# Replacements in a nanobody against a PadR-family regulator

The surface that the nanobody covered was built from helices, strands and an adjoining loop, and it mixed aromatic rings and prolines with positively charged arginines. It belongs to the target, a bacterial DNA-binding transcriptional regulator of the PadR family. Every structure and outcome described here was computed, and none was measured.

Target sequence: MENNDAVQSILSELRRGVIVIAVLSQLKEEQYGYSLLKRLADQGFEMDQGTLYPLLRRLESQGLLQSIWRIEDDAHPRRYYVISSAGTDALVRLMNEWNQIVGTVQKML

Starting nanobody (VHH): DVQLVESGGGSVQAGGSLRLSCAASGKTYALDGMGWFRQAPGKEREGVAAGYLDVDVTYYADSVKGRFTVSLDNAENTVYLQMNSLKPEDTALYYCAAAWEFDGSGLLPEDFDYWGQGTQVTVSS

Predicted starting complex, target first:
């Protein structure tokens, strides 16, 4: 099954290139992790938890998003994520670069 | 991914104490919570204690409150279970568990994403 594994690997690489754009775009308002997974899936961008949660923490460590703990009325904490100002600036640049790449590749096809 | 390794199990007389530890490795920076479950022979797996890694909030099963203490060490990615005043009813295989997004108020197995292999605790009367 090496050809099938190779195609899966190539597809993963393609998704990795756009995953940051997808995630940051959905964090203009606060989201907790499960709600973010659902929002992405509802728009056709599915990913597993083992990809999303490490990415969220890495983006936070890079200053592109931030998280806060909120205590719900029944006293259980929940971590919410939201895009930072640096993340908003990065998203604009990433979207511009994405549009240029799409245009270039389309011309090659 | 995340791997969990339990240690500290063993045999002890009723009234005695044991301390379990669970070391997490892998993408541990992304975990929000860790905890302990147990399964006695012929019984379903039940939650014992759990807590958040970044917030000082912990939960306990009623049967262990006042006797067991869970503590979490973020620097070592380790959770501990101090078990005091042990009873024969505490005899079980004890499992460490970890979660990406943790809501441990119900101590429900479905709220946890990773599990250890378990460590046996035997309490003789």
């Amino acid at each position: 099954m090496e050809n099938n594994d190779a195609v899966q690997s190539i597809l993963s690489e393609l998704r990795r290139g756009v995953i940051v754009i997808a995630v940051l775009s959905q964090l203009k308002e606060e989201q907790y992790g499960y709600s973010l997974l659902k929002r992405l899936a509802d728009q056709g961008f599915e990913m597993d938890q083992g990809t999303l949660y490490p990415l969220l923490r890495r983006l936070e460590s890079q200053g592109l998003l931030q998280s806060i703990w909120r205590i719900e009325d029944d006293a259980h904490p929940r971590r919410y994520y939201v895009i930072s100002s640096a993340g908003t600036d990065a998203l604009v640049r990433l979207m511009n670069e994405w549009n240029q790449i799409v245009g270039t590749v389309q011309k090659m096809l | 991914d995340v791997q969990l390794v339990e240690s500290g199990g063993g045999s002890v007389q009723a009234g005695g104490s044991l301390r379990l530890s669970c070391a997490a490795s892998g993408k541990t920076y992304a975990l929000d919570g860790m905890g302990w479950f147990r399964q006695a022979p012929g019984k379903e797996r039940e939650g014992v204690a759990a807590g958040y890694l970044d917030v000082d909030v912990t939960y306990y099963a009623d049967s262990v409150k006042g006797r067991f203490t869970v503590s979490l060490d973020n620097a070592e990615n380790t959770v501990y279970l101090q078990m005091n005043s042990l009873k024969p009813e505490d005899t079980a295989l004890y499992y460490c568990a970890a979660a990406w997004e943790f809501d441990g108020s119900g101590l429900l197995p479905e709220d946890f994403d990773y599990w250890g292999q378990g460590t046996q605790v035997t309490v003789s009367s």

Residues are numbered sequentially along each chain, without an antibody numbering scheme. Each mutant was made from, and compared with, the reference: the best design up to that point, initially the starting nanobody.

## E101P

The binder's Glu101, in CDR3, lay against the target's Gly33 and Tyr53 and hydrogen-bonded to Tyr53 and the backbone of Tyr34. Proline here was predicted to be highly deleterious, and the mutant could not be placed reliably on the target. Proline lacks the carboxylate and constrains the backbone, and either could explain the loss.

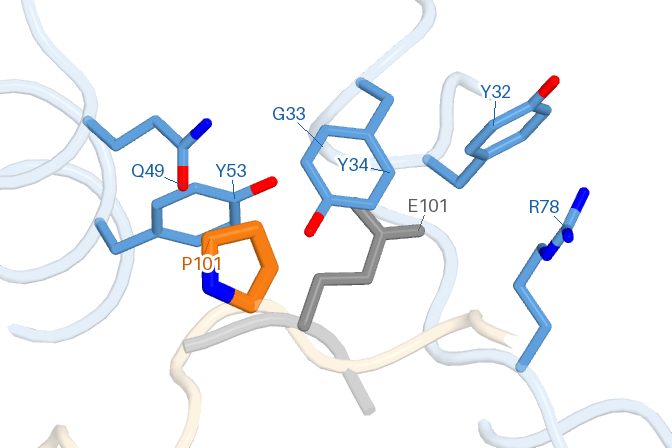
E101P laid onto the reference pose near the target's Gly33, Tyr34 and Tyr53, with the old side chain gray, the new one orange and target residues blue. Dashes in these pictures mark polar contacts in a single prediction; the text follows the consensus of the predictions, so the two can differ.

## E101L

Leucine replaced the same hydrogen-bonding glutamate. This mutant was a far poorer predicted binder, with no dependable binding geometry. Leucine has similar bulk and lacks proline's backbone constraint, which suggests that the site needed the polar, charged tip of glutamate.

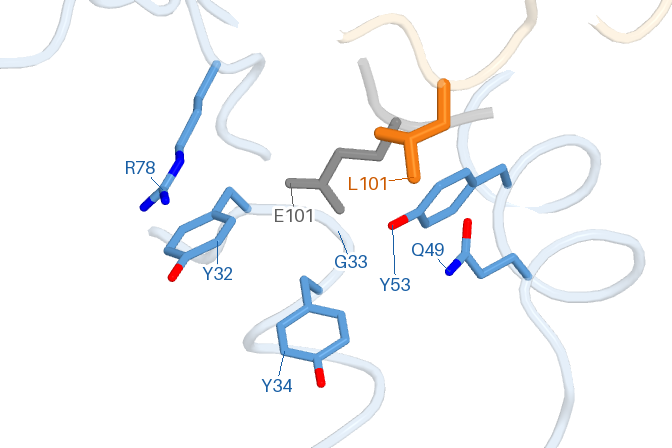
E101L beside the target's Gly33, Tyr34 and Tyr53.

## L31M/D103R/S105G/D113L

In CDR3, the binder's Asp103 rested on the target's His76, Ser105 grazed that histidine, and Asp113 grazed Gln49. Leu31 in CDR1 only brushed Arg57. Together, the replacements were predicted to be neutral and were not kept.

Arg103 lay against the target's Tyr34 and made a backbone hydrogen bond to Arg78, Leu113 settled on Gln49, and Met31 and Gly105 stayed marginal. The binder's Tyr59 gained a hydrogen bond to His76, but its Asp32 lost a salt bridge to Arg57. Gains and losses may have cancelled.

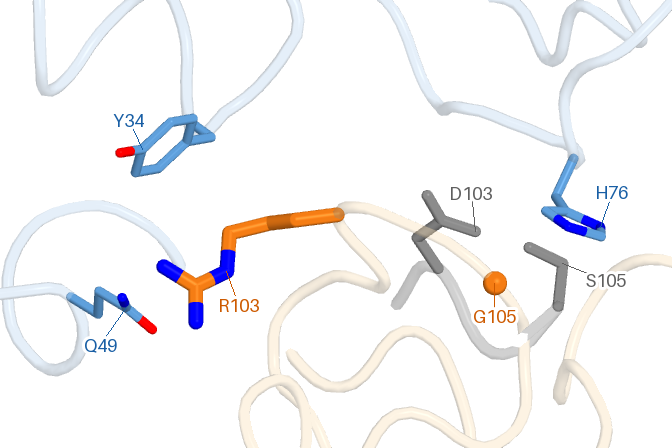
D103R and S105G near the target's Tyr34, Gln49 and His76, with the old binder laid onto the new pose.

## A30S/Y52F/D54G/W100F

The binder's Ala30 (CDR1) sat on the target's Tyr53 and Pro54, while Trp100 (CDR3) covered those residues, Gln49 and Gly50. In CDR2, Tyr52 lay on Trp69 and Pro77 and hydrogen-bonded to the latter's backbone, and Asp54 touched Trp69 and paired with Arg79. The predicted effect was strongly negative, and no convincing complex emerged. Losing a charge pair while shrinking an aromatic contact may have been too much, though no single replacement could be blamed.

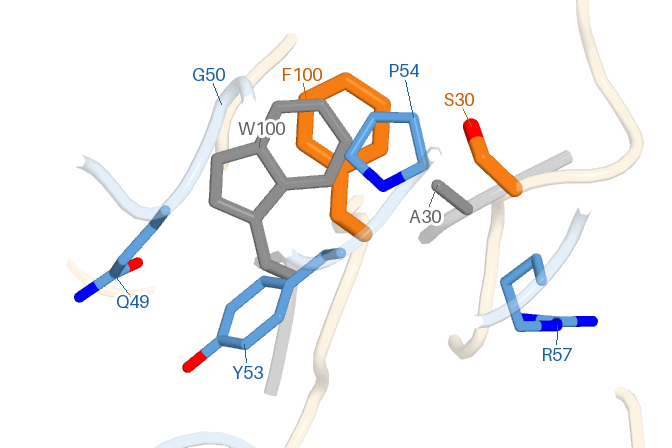
W100F and A30S near the target's Gln49, Gly50, Tyr53 and Pro54.

## Y29W/D32M/Y59Q/E101G

In CDR1, the binder's Tyr29 leaned on the target's Pro54 and Arg57, with a backbone hydrogen bond to the arginine. Asp32 touched Trp69 and formed salt bridges with Arg57 and Arg79. Tyr59 (CDR2) skimmed the loop from Ala75 to Pro77, and Glu101 bonded to Tyr34 and Tyr53. The result was a large predicted loss, with the binder's placement left uncertain. Removing acidic groups from a basic surface is a plausible cause.

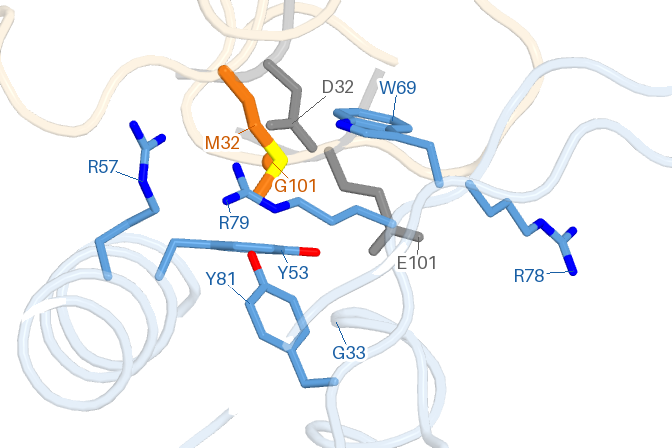
D32M and E101G near the target's Tyr53, Arg57, Arg78 and Arg79.

## A30Y

The methyl group of the binder's Ala30 fitted against the target's Tyr53 and Pro54. Tyrosine in its place was predicted to be very harmful and gave no trustworthy pose. There was probably too little room for a ring so close to the target helix.

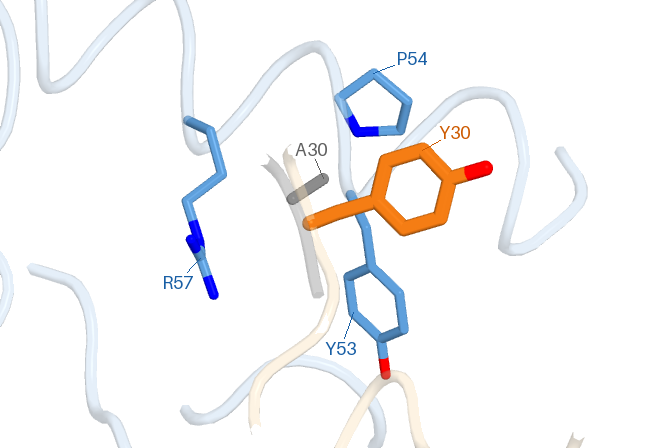
A30Y beside the target's Tyr53, Pro54 and Arg57.

## D32W/D54N/Y59F/E101H

The binder's Asp32 paired with the target's Arg57 and Arg79, and Asp54 with Arg79. Glu101 bonded to Tyr34 and Tyr53, while Tyr59 lay at the fringe near His76. The mutant was a much poorer predicted binder and found no well-defined position. All the replaced acids lost their charge, which likely left the target's arginines and hydrogen-bond donors without suitable partners.

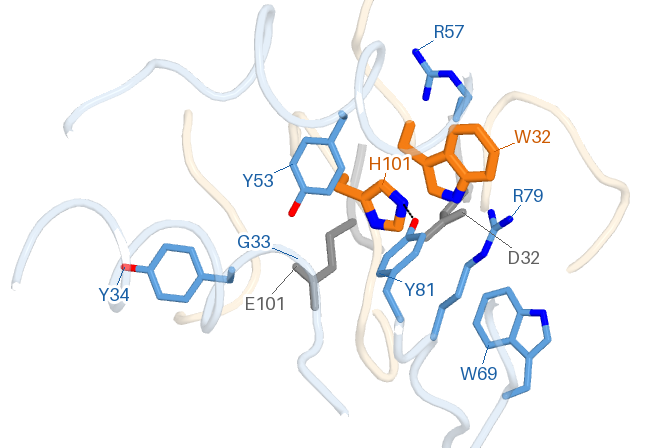
E101H and D32W near the target's Tyr34, Tyr53, Arg57 and Arg79.

## Y29S/A30M/E101L/S105L

The binder's Tyr29 and Ala30 shared the target's Pro54, Glu101 bonded to Tyr34 and Tyr53, and Ser105 just reached His76. A large predicted loss followed, without a credible model of the complex. E101L had done as much alone, so little could be learned about the other replacements.

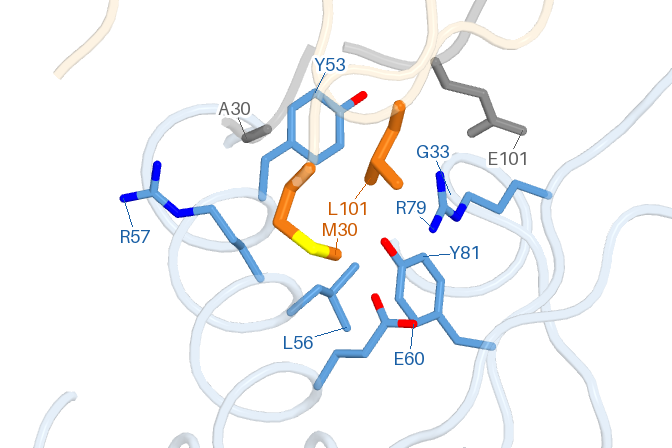
E101L and A30M near the target's Gly33, Tyr53 and Arg57.

## D32Y

The binder's Asp32 bridged the target's Arg57 and Arg79 next to Trp69. Replacing it with tyrosine was predicted to be strongly deleterious.

Tyr32 contacted the target's Tyr53, Trp69 and Arg79 and hydrogen-bonded to the Arg79 backbone. Elsewhere, the binder's Tyr59 engaged His76 through packing and a hydrogen bond, and Asp103 reached Tyr34. These additions apparently could not make up for the lost salt bridges.

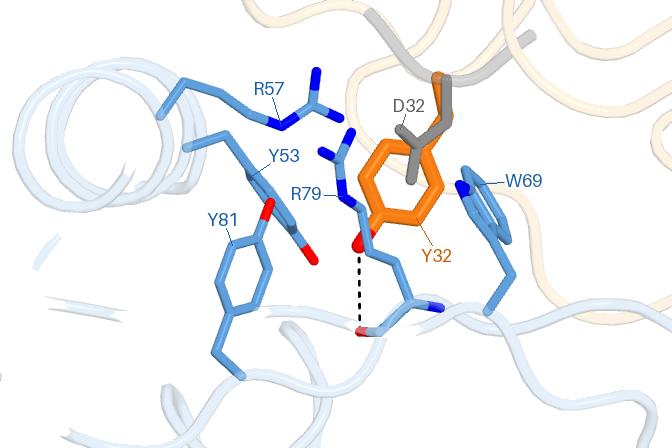
D32Y among the target's Tyr53, Arg57, Trp69 and Arg79.

## D113Y

The binder's Asp113 made only slight contact with the target's Gln49. With tyrosine there, the predicted effect was negative. Tyr113 lay against Gln49 and hydrogen-bonded to it, but the binder's Trp100 came away from Pro54. The large ring may have shifted CDR3, although the contacts alone do not settle the cause.

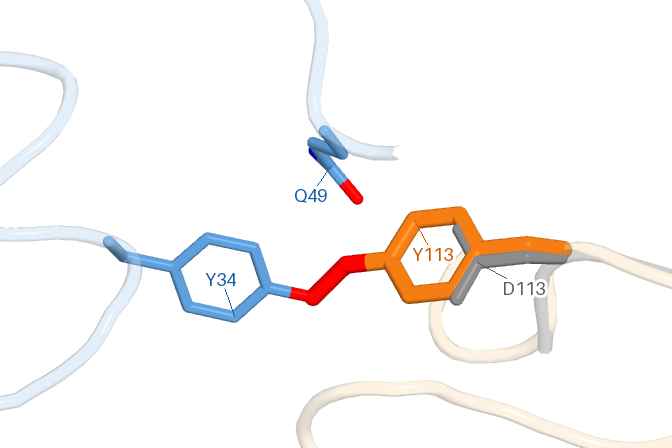
D113Y near the target's Tyr34 and Gln49.

## K27R/Y52F/E101V/D113W

The binder's Lys27 (CDR1) touched the target's Pro54, and Tyr52 lay over Trp69 and Pro77. Glu101 bonded to Tyr34 and Tyr53, and Asp113 grazed Gln49. This combination was predicted to be very harmful, and its docking remained unresolved. Valine, like leucine, cannot supply the glutamate's side-chain hydrogen bonds, which may be explanation enough.

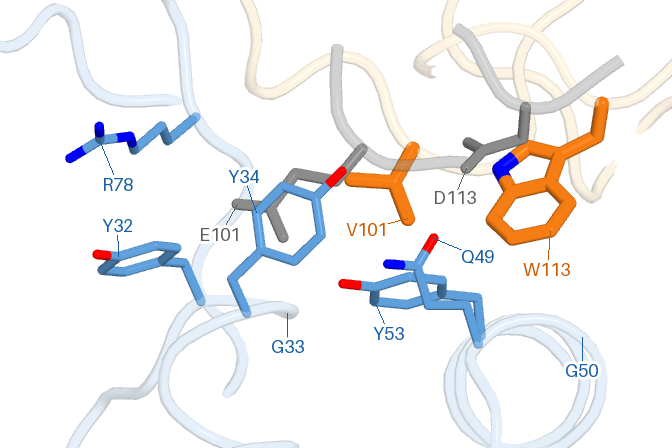
E101V and D113W near the target's Tyr34, Gln49 and Tyr53.

## Y52Q/Y59F/E101T/F102S

The binder's Tyr52 rested on the target's Trp69 and Pro77, Tyr59 and Phe102 (CDR3) brushed Pro77, and Glu101 bonded to Tyr34 and Tyr53. The mutant was a far poorer predicted binder with no reliable orientation. Threonine is polar but probably too short to stand in for glutamate, and losing the ring at position 52 may have added to the cost.

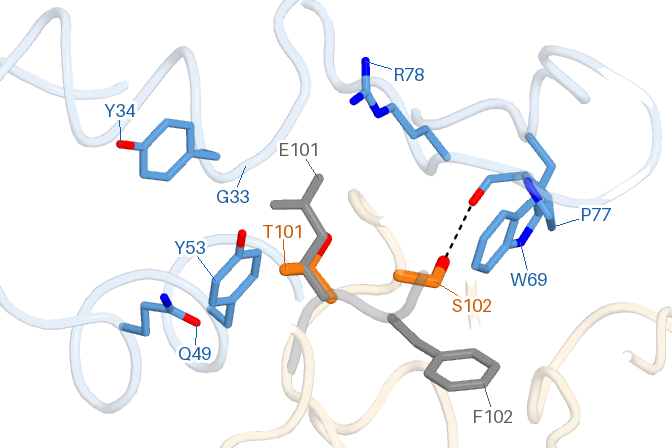
E101T and F102S near the target's Tyr34, Tyr53 and Pro77.

## A30V/Y52F/D103I/D113S

The binder's Ala30 sat on the target's Tyr53 and Pro54, and Tyr52 bonded to the Pro77 backbone. Asp103 rested on His76, and Asp113 grazed Gln49. The set was predicted to be harmless but brought no gain, so the reference stood.

Phe52 kept its packing on the target's Trp69 and Pro77 without the hydrogen bond, suggesting that the hydroxyl was dispensable here. Ile103 met Tyr34 and made a backbone hydrogen bond to Arg78, while Ser113 had no stable partner. Val30 touched only Pro54, from which the binder's Lys27, Tyr29 and Trp100 all withdrew.

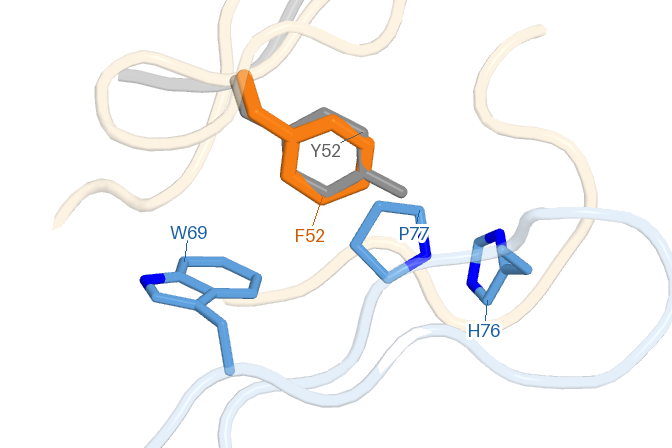
Y52F beside the target's Trp69, His76 and Pro77.

## D54E/V55I/W100Y/F102L

In CDR2, the binder's Asp54 and Val55 both touched the target's Trp69, and Asp54 paired with Arg79. In CDR3, Trp100 spanned Gln49, Gly50, Tyr53 and Pro54, and Phe102 brushed Pro77. This mutant was a better predicted binder and became the reference, with all four replacements carried forward.

Glu54 left Trp69 but formed salt bridges with both Arg57 and Arg79, and Ile55 covered Pro77 as well as Trp69. Tyr100 kept the tryptophan's contacts except Pro54. The binder's Leu102 and Gly104 made backbone hydrogen bonds to His76, Glu101 gained a salt bridge with Arg78, and Asp103 lay against Tyr34. Longer reach in CDR2 and closer seating of CDR3 may both have helped, but no replacement was tested alone.

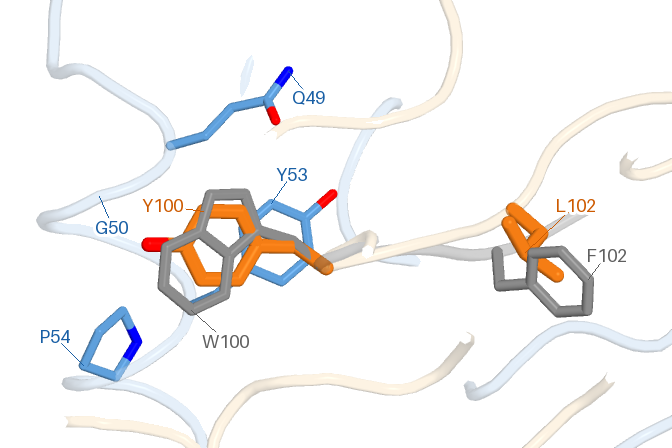
W100Y and F102L with the target's Gln49, Gly50, Tyr53 and Pro54.

## L31V

The binder's Leu31 had only a glancing contact with the target's Arg57. Valine was predicted to be neutral and was not adopted. Its contact was just as faint, so this side chain probably contributed little to the interface.

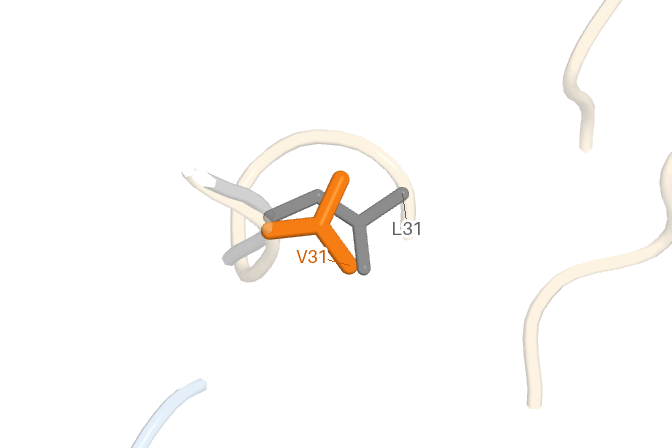
L31V, with no target residue close enough to be drawn.

## V57I

The binder's Val57, in CDR2, rested on the target's Pro77. Isoleucine brought neither a predicted gain nor a loss, and valine stayed. Ile57 kept that contact and also reached Ile71, but the added hydrophobic surface was perhaps too small to matter.

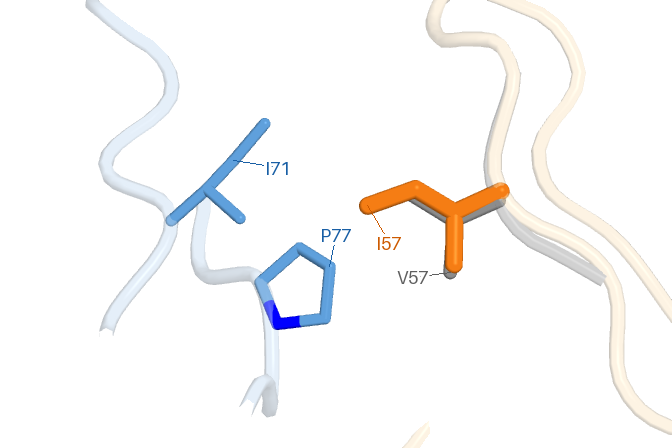
V57I beside the target's Ile71 and Pro77.

## D113N

The binder's Asp113 still lay just within reach of the target's Gln49. Asparagine was predicted to be beneficial, and this mutant became the reference.

Asn113 hydrogen-bonded to Gln49, and the binder's Tyr100 now touched Pro54. Tyrosine at position 113 had also bonded to Gln49 on the earlier reference, yet was predicted to be harmful, so the bond alone seems insufficient. A compact, uncharged amide may have supplied it without disturbing CDR3.

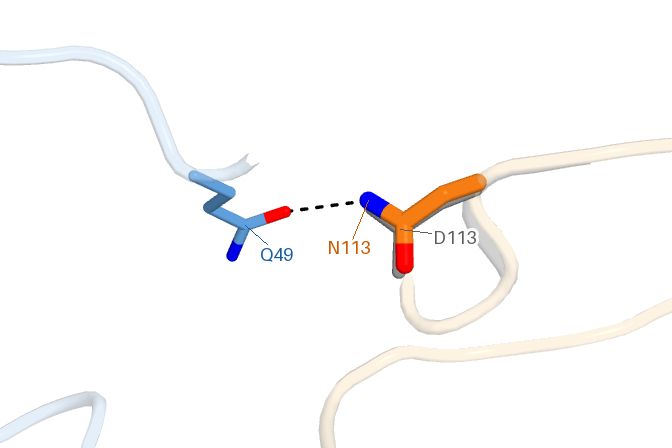
D113N beside the target's Gln49.

## The final design

The best design overall carried D54E/V55I/W100Y/F102L/D113N. It was a far better predicted binder than the starting nanobody, and its interface was modelled with confidence.

Final sequence: DVQLVESGGGSVQAGGSLRLSCAASGKTYALDGMGWFRQAPGKEREGVAAGYLEIDVTYYADSVKGRFTVSLDNAENTVYLQMNSLKPEDTALYYCAAAYELDGSGLLPEDFNYWGQGTQVTVSS

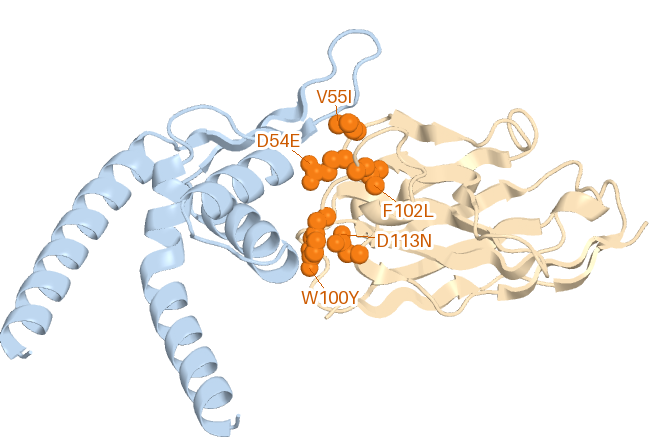
The whole final complex, with the target pale blue, the binder pale orange and the side chains that differ from the start as orange spheres.

## What this target wants from a binder

The predictions favor acidic side chains facing the target's arginines. The binder's Glu101 ended up bonded to Gly33, Tyr34, Tyr53 and Arg78, and every mutant that replaced it showed a large predicted loss. Asp32 and Glu54 both paired with Arg57 and Arg79. Asp103 also paired with Arg78 in the final model, though it had been replaceable in earlier combinations.

Around these charges, the models favor fitted packing: a small residue at binder position 30 and an aromatic ring at 100 against the target's Tyr53 and Pro54, with Tyr29 over Pro54 and Arg57. The Trp69 and Pro77 patch suited a ring at binder position 52 and branched hydrophobic residues at 55 and 57. The CDR3 backbone at 102 and 104 held His76, and asparagine at 113 suited Gln49.

The predictions argue against giving up the acid at binder position 32 or 101, and against tyrosine at 30 or 113. Conservative hydrophobic replacements at 31 and 57 offered no predicted gain.